Biochemist: The target is an HTH iclR-type domain-containing protein, and the binder is a 126-residue nanobody.

Target sequence: MVRKVDQTKINKILEALKKHPEGTYVSQISRETNLAKTTVSYLINTKLKDKIQEIILGEKGLFKILKLKT

Starting nanobody: DVQLVESGGGLVQAGGSLRLSCAASGFTFSNSFMYWGRQAPGKGREWVSGIPPGGDDIAYASSVKGRFTISRDNAKNTLYLQMNNLKPEDTALYYCVKPSARYDPEYGTVEVYDYWGQGTQVTVSS

Predicted complex (target, then binder):
Amino acid sequence: MVRKVDQTKINKILEALKKHPEGTYVSQISRETNLAKTTVSYLINTKLKDKIQEIILGEKGLFKILKLKT
Amino acid sequence: DVQLVESGGGLVQAGGSLRLSCAASGFTFSNSFMYWGRQAPGKGREWVSGIPPGGDDIAYASSVKGRFTISRDNAKNTLYLQMNNLKPEDTALYYCVKPSARYDPEYGTVEVYDYWGQGTQVTVSS
Repeated sequence: MVRKVDQTKINKILEALKKHPEGTYVSQISRETNLAKTTVSYLINTKLKDKIQEIILGEKGLFKILKLKT
Repeated sequence: DVQLVESGGGLVQAGGSLRLSCAASGFTFSNSFMYWGRQAPGKGREWVSGIPPGGDDIAYASSVKGRFTISRDNAKNTLYLQMNNLKPEDTALYYCVKPSARYDPEYGTVEVYDYWGQGTQVTVSS
């Protein structure tokens, strides 16, 4: 069961992703949600992994673009 | 339709400067990642510098870091590349690029497809 605090943070990240259908990045999500970049990155890679597609642009992961699947 | 029109190229001596511009239309420029690519004679295309929508987290290829400055004006839908201390190896066709991708639910894969302009030629003489 997801803790209530984590669910609130998850919902904020989902709303930020919905604002950017062409994709966004961790720094923008952090600014829009007022969550630390480390919190955003953690939740994206754990609780939200199945809902997010990552698009890598440039060598060695220069840009990692994040968008909701479908 | 996405349109990307580069300008500002030319012939310049080594050590010189040029400023490239890219006029963008057909998409919401202020929400898009943008980058400059180039193709030198007889070589493949390579990325040069990229800039996220917010103008933060700017990235440069190691070969241009410290000499080139990418910027954007979201109100004018324009991408810029200031090129200083140019070298003969910077000779190339320079392209404005809008990265794009789509999720393919049939195969569970992400297909990357970028929109490229026609390019503007930069020629650096020794």

Where do they meet?

Structural biologist: The site combines the target's hydrophobic strand residues I55, L57, F63 and I65 with Y25 in a loop and the helical S27 and R31. Every structure and binding effect here is computed, not measured. Numbering runs sequentially along each chain, without an antibody scheme, and each variant is compared with the reference, the best design so far.

Biochemist: In the binder's CDR3, K98 has no lasting contact with the target. Would K98R be worth keeping?

Structural biologist: Not especially; predicted binding barely changes. Arginine preserves the positive charge and finds no steady partner either, so lysine stays.

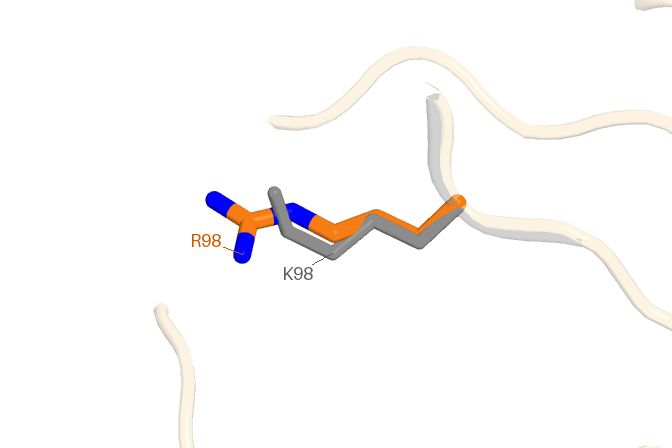
K98R is shown with the old binder overlaid on the new pose, old side chain gray and new orange, with no target residue (blue in close-ups) near enough to draw. Only one of the repeated predictions is pictured each time, with dashes for its possible hydrogen bonds; the text goes by what most predictions agree on, which may be fewer bonds.

Biochemist: F33 in CDR1 rests against target Y25, F63 and I65, and P53 in CDR2 against Y25. Is F33I+P53H a gain, a loss or neutral?

Structural biologist: A large predicted loss, with no reliable docking. The aromatic patch may need phenylalanine's flat ring, or CDR2 may need proline's rigidity; the pair cannot tell us which.

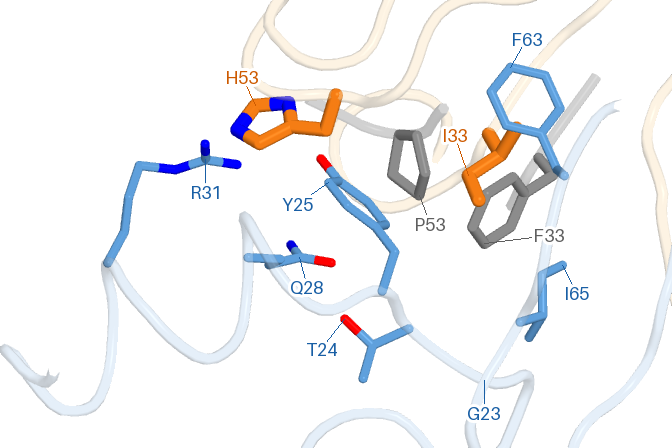
F33I+P53H is shown near target Y25, R31, F63 and I65.

Biochemist: F33L+P52N replaces that same ring and a CDR2 proline lying against target Y25 and F63. Does it make a better binder?

Structural biologist: No, a far worse one in the prediction, and its placement is uncertain. Both positions cover the same target rings, so altering them together plausibly disrupts that packing.

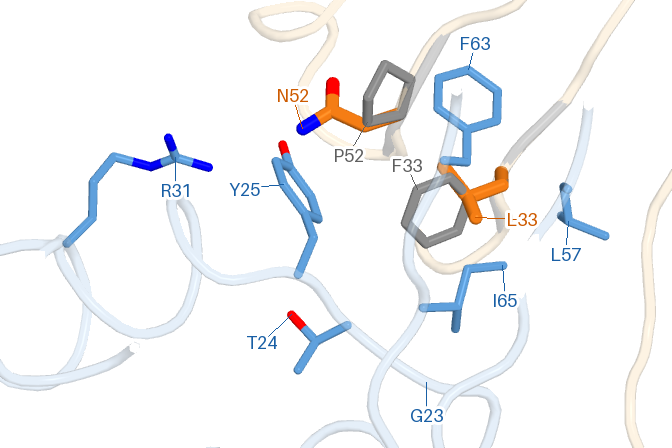
F33L+P52N is overlaid on the earlier pose beside target Y25, F63 and I65.

Biochemist: D57 in CDR2 hydrogen-bonds to target S27, and P99 in CDR3 touches target L57. Would D57E+P99Y be worth adopting?

Structural biologist: Yes, predicted binding improves greatly, and this becomes the reference. The longer E57 keeps the bond and also leans on target Y25. Y99 lies against target E22, I55 and I65 and hydrogen-bonds to the E22 backbone. Binder W47 and A59 also pick up target F63. Broader hydrophobic coverage with a polar anchor probably helps, though neither substitution is isolated.

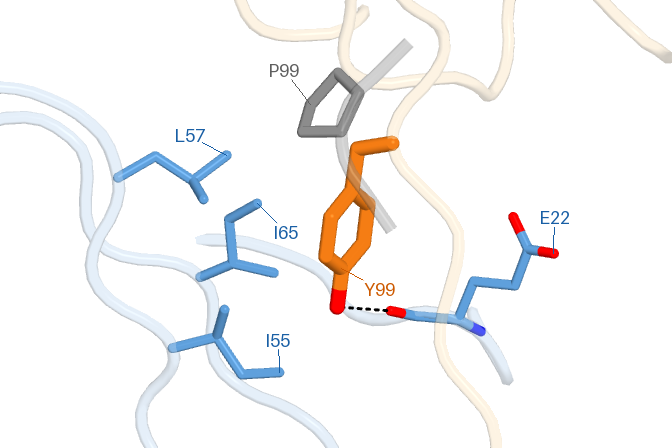
P99Y is shown with target E22, I55, L57 and I65.

Biochemist: I51W+Y99F changes that tyrosine and a CDR2 residue that only grazes target F63. Gain, loss or neutral?

Structural biologist: A large computed loss, without a dependable pose. Phenylalanine lacks the hydroxyl that could bond to target E22, but the bulky tryptophan might equally distort CDR2.

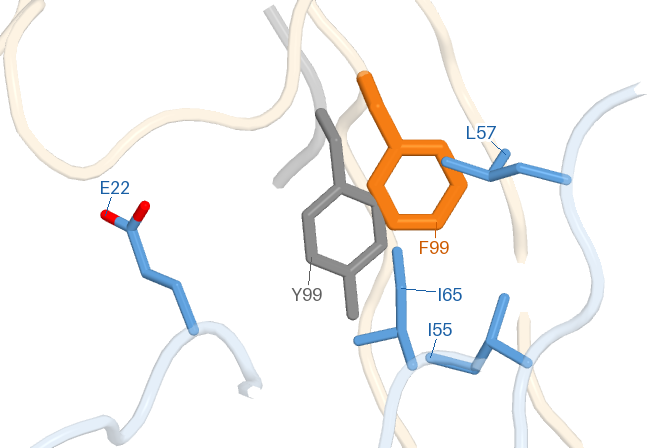
Y99F is shown with target E22, I55, L57 and I65.

Biochemist: Y107 in CDR3 has no persistent target contact. Does Y107T improve the binder?

Structural biologist: Yes, it is predicted to, and it joins the reference. T107 has no steady contact either, although binder V110 gains a backbone hydrogen bond to target Q53. The effect may be indirect, through the loop's shape.

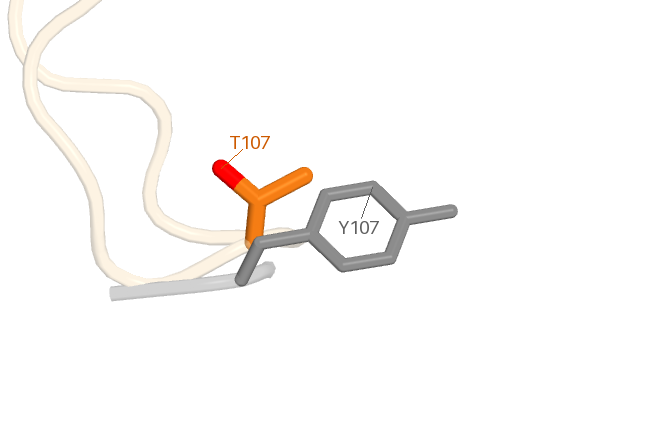
Y107T is shown with no target residue close enough to draw.

Biochemist: F33 now touches target T24, Y25, F63 and I65, while the backbone of G54 in CDR2 hydrogen-bonds to Y25. Would F33M+G54F be worth keeping?

Structural biologist: No, modelled binding declines. M33 loses target F63 while keeping the rest, and F54 meets target Q28 and R31 in place of the backbone bond. The added packing apparently fails to repay what is given up.

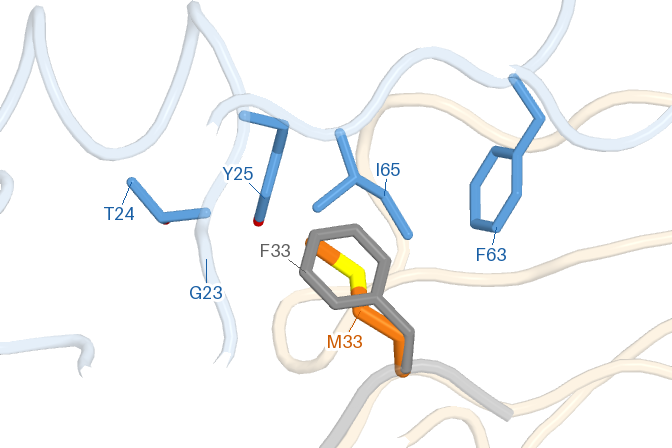
F33M is shown with target T24, Y25, F63 and I65.

Biochemist: P52 still sits against target Y25 and F63. How would you label P52T alone?

Structural biologist: Neutral in the prediction, so the reference stands. Threonine touches both rings. Binder W47 gains target L62 and Y99 gains target L57, while F33 loses target F63 and G54 loses its backbone bond. These shifts may cancel.

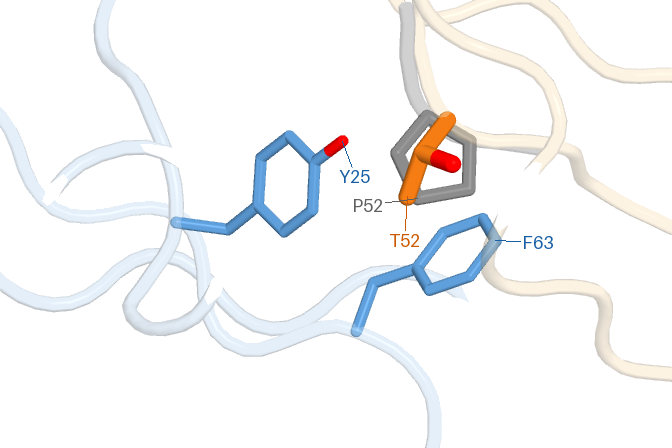
P52T is shown with target Y25 and F63.

Biochemist: G50 in CDR2 just brushes target F63. Does G50S+P52T+G54A, which also changes those two neighbours of target Y25, make a better binder?

Structural biologist: Yes, by the prediction, and all three carry forward. S50 hydrogen-bonds to the backbone of target L57 and meets F63. T52 keeps both rings, while A54 only skims target Y25 and R31. Some surrounding contacts shift, with binder W47 trading target F63 for E59. Since P52T alone is neutral, serine's new bond is an attractive explanation, but alanine or the combination could matter.

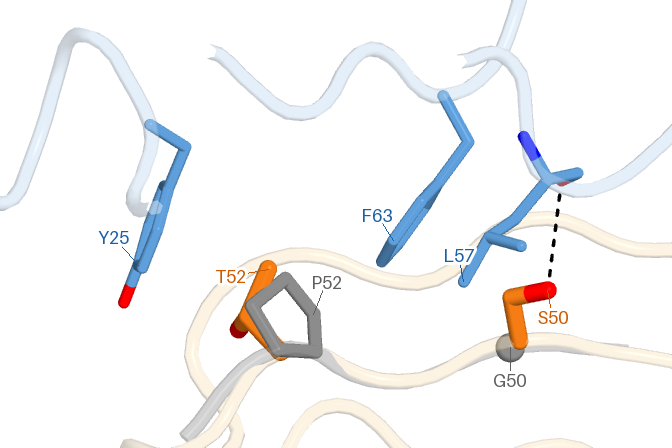
G50S+P52T is shown with target Y25, L57 and F63.

Biochemist: D56 in CDR2 forms a salt bridge with target R31, and both touches and hydrogen-bonds to Y25. Would D56G be worth adopting?

Structural biologist: No, predicted binding falls sharply, and no trustworthy pose emerges. Glycine removes the carboxylate serving both partners and may loosen the loop. As a single substitution, this points directly to D56.

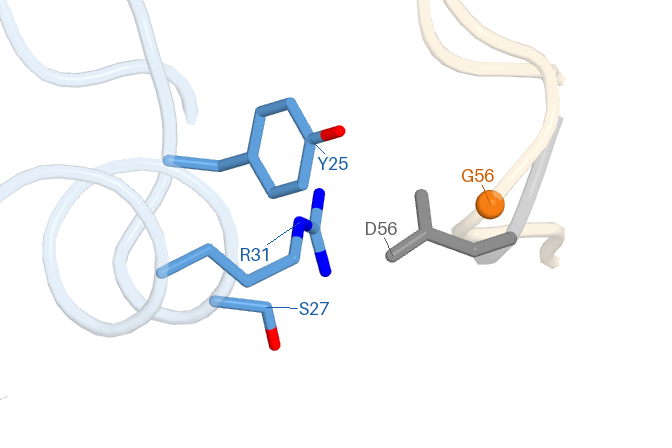
D56G is shown with target Y25, S27 and R31.

Biochemist: Y35 in CDR1 touches target L57. In CDR3, Y99 bonds to target E22 and covers I55, L57 and I65, while A101 grazes target P21, E22 and K67. Is Y35F+Y99Q+A101S a gain, a loss or neutral?

Structural biologist: A predicted loss. F35 retains target L57 and S101 meets K67, but Q99 keeps only I65. Hydrogen bonds from binder S50 to target L57 and binder S100 to target E22 also disappear. Glutamine probably cannot replace the ring's broad surface, though the other substitutions may contribute.

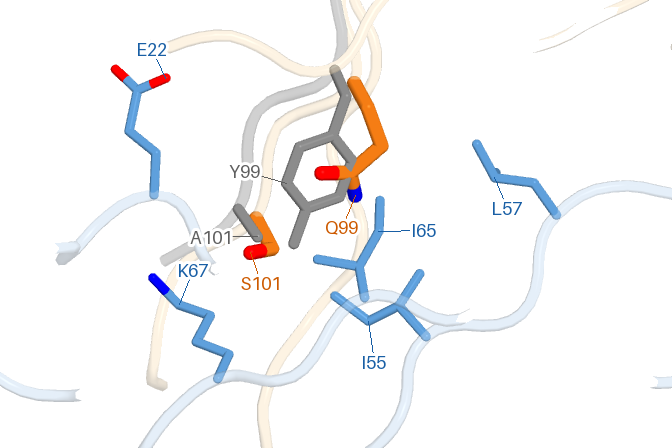
Y99Q+A101S is shown with target E22, I55, L57, I65 and K67.

Biochemist: A59 in CDR2 sits against target F63, and Y103 in CDR3 against target K69 and T70. With Y99 changing too, does A59Y+Y99L+Y103F bind better?

Structural biologist: No, it is predicted to bind far worse. Y59 adds target L62 and F103 keeps both partners, but L99 holds only target I65, and the same S50 and S100 bonds vanish. Hydrophobicity alone may be insufficient at 99, or tyrosine may crowd position 59.

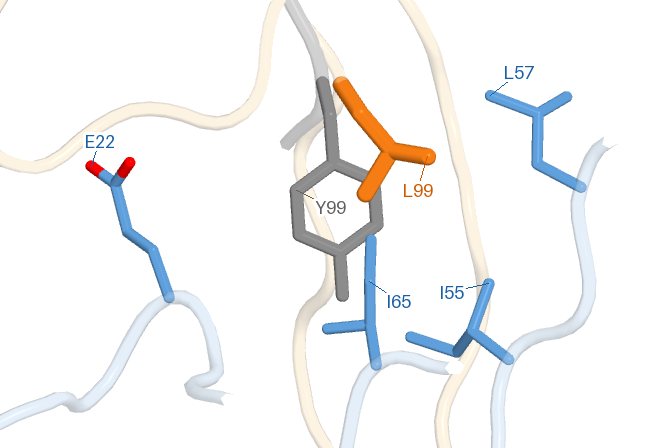
Y99L is shown with target E22, I55, L57 and I65.

Biochemist: Would A59I, changing only that alanine beside target F63, be worth keeping?

Structural biologist: No, computed binding drops steeply. Isoleucine reaches target L62 as well as F63, while the binder's framework W47 loses target L57. Those contacts hardly explain so large a drop, but a branched side chain may keep neighbouring surfaces from settling together.

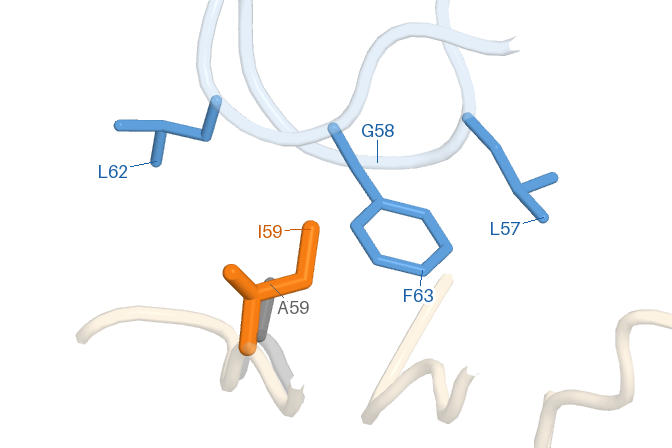
A59I is shown with target L57, G58, L62 and F63.

Biochemist: F33 and T52 share target Y25 and F63, and S50 bonds to the backbone of target L57. What label does F33L+S50G+T52N get?

Structural biologist: A large predicted loss, with the complex too uncertain to read contacts from. Removing a ring and a bonding hydroxyl while placing an amide against the aromatic patch could each contribute.

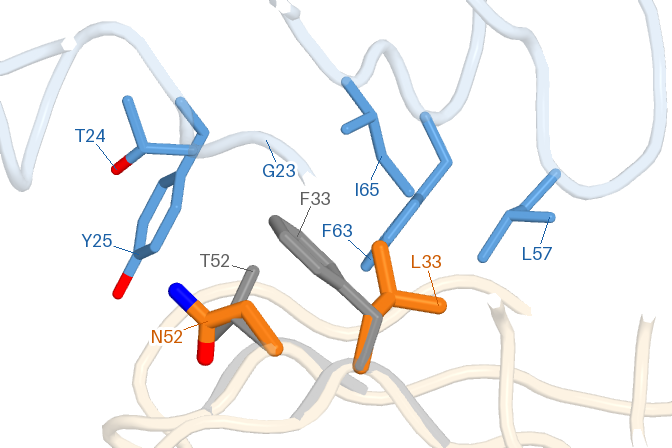
F33L+T52N is overlaid on the earlier pose near target Y25, L57, F63 and I65.

Biochemist: Y35 rests on target L57, and Y103 on target K69 and T70. Does Y35L+Y103D make a better binder?

Structural biologist: No, a worse one as modelled. L35 still touches target L57, and D103 keeps T70 and forms a salt bridge with K67. Binder F33 gains target L57, but W47 loses it, and the S50 and S100 hydrogen bonds go. The new charge pair seems not to offset the wider rearrangement.

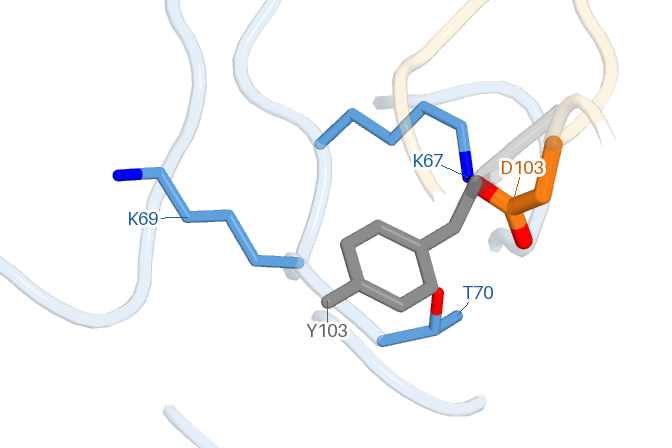
Y103D is shown with target K67, K69 and T70.

Biochemist: F33 covers the target's aromatic patch, D56 pairs with its R31, and Y99 bonds to its E22. Would F33M+D56Q+Y99N be worth adopting?

Structural biologist: No, predicted binding declines greatly, leaving no credible docking. Two rings and a negative charge go at once, which probably weakens several anchors, though their shares cannot be separated.

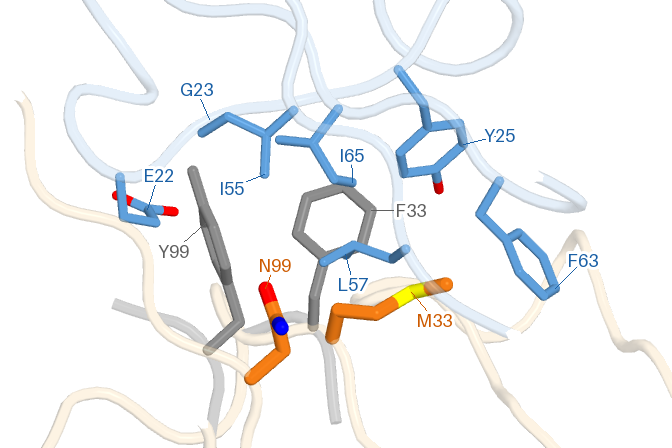
F33M+Y99N is shown with target E22, Y25, I55, F63 and I65.

Biochemist: Which design comes out best overall?

Structural biologist: The one carrying G50S+P52T+G54A+D57E+P99Y+Y107T. It is predicted to bind far better than the start, with a confidently modelled interface.

Final nanobody: DVQLVESGGGLVQAGGSLRLSCAASGFTFSNSFMYWGRQAPGKGREWVSSITPAGDEIAYASSVKGRFTISRDNAKNTLYLQMNNLKPEDTALYYCVKYSARYDPETGTVEVYDYWGQGTQVTVSS

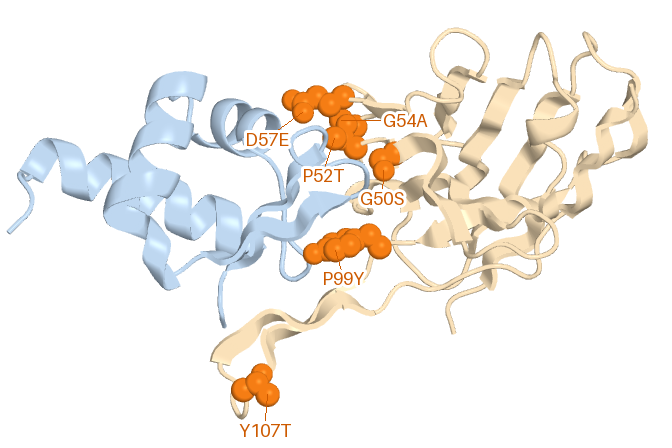
The final complex is shown with the target pale blue, the binder pale orange and side chains that differ from the start as orange spheres.

Biochemist: What does this target want from a binder?

Structural biologist: The predictions favor aromatic packing bordered by polar anchors. Binder F33 covers target Y25, F63 and I65, while binder Y99 spans target I55, L57 and I65 and bonds to the E22 backbone. Every variant replacing either ring fares worse, although always alongside other substitutions.

In CDR2, they favor an acidic D56 facing target R31 and Y25, E57 reaching target S27, and a small hydroxyl at 50 for the backbone of target L57. Position 52 accepts proline or threonine. Away from the contacts, threonine is preferred to tyrosine at 107.

They argue against stripping the side chain from D56, enlarging A59, or trading established hydrogen bonds for extra packing or a new salt bridge.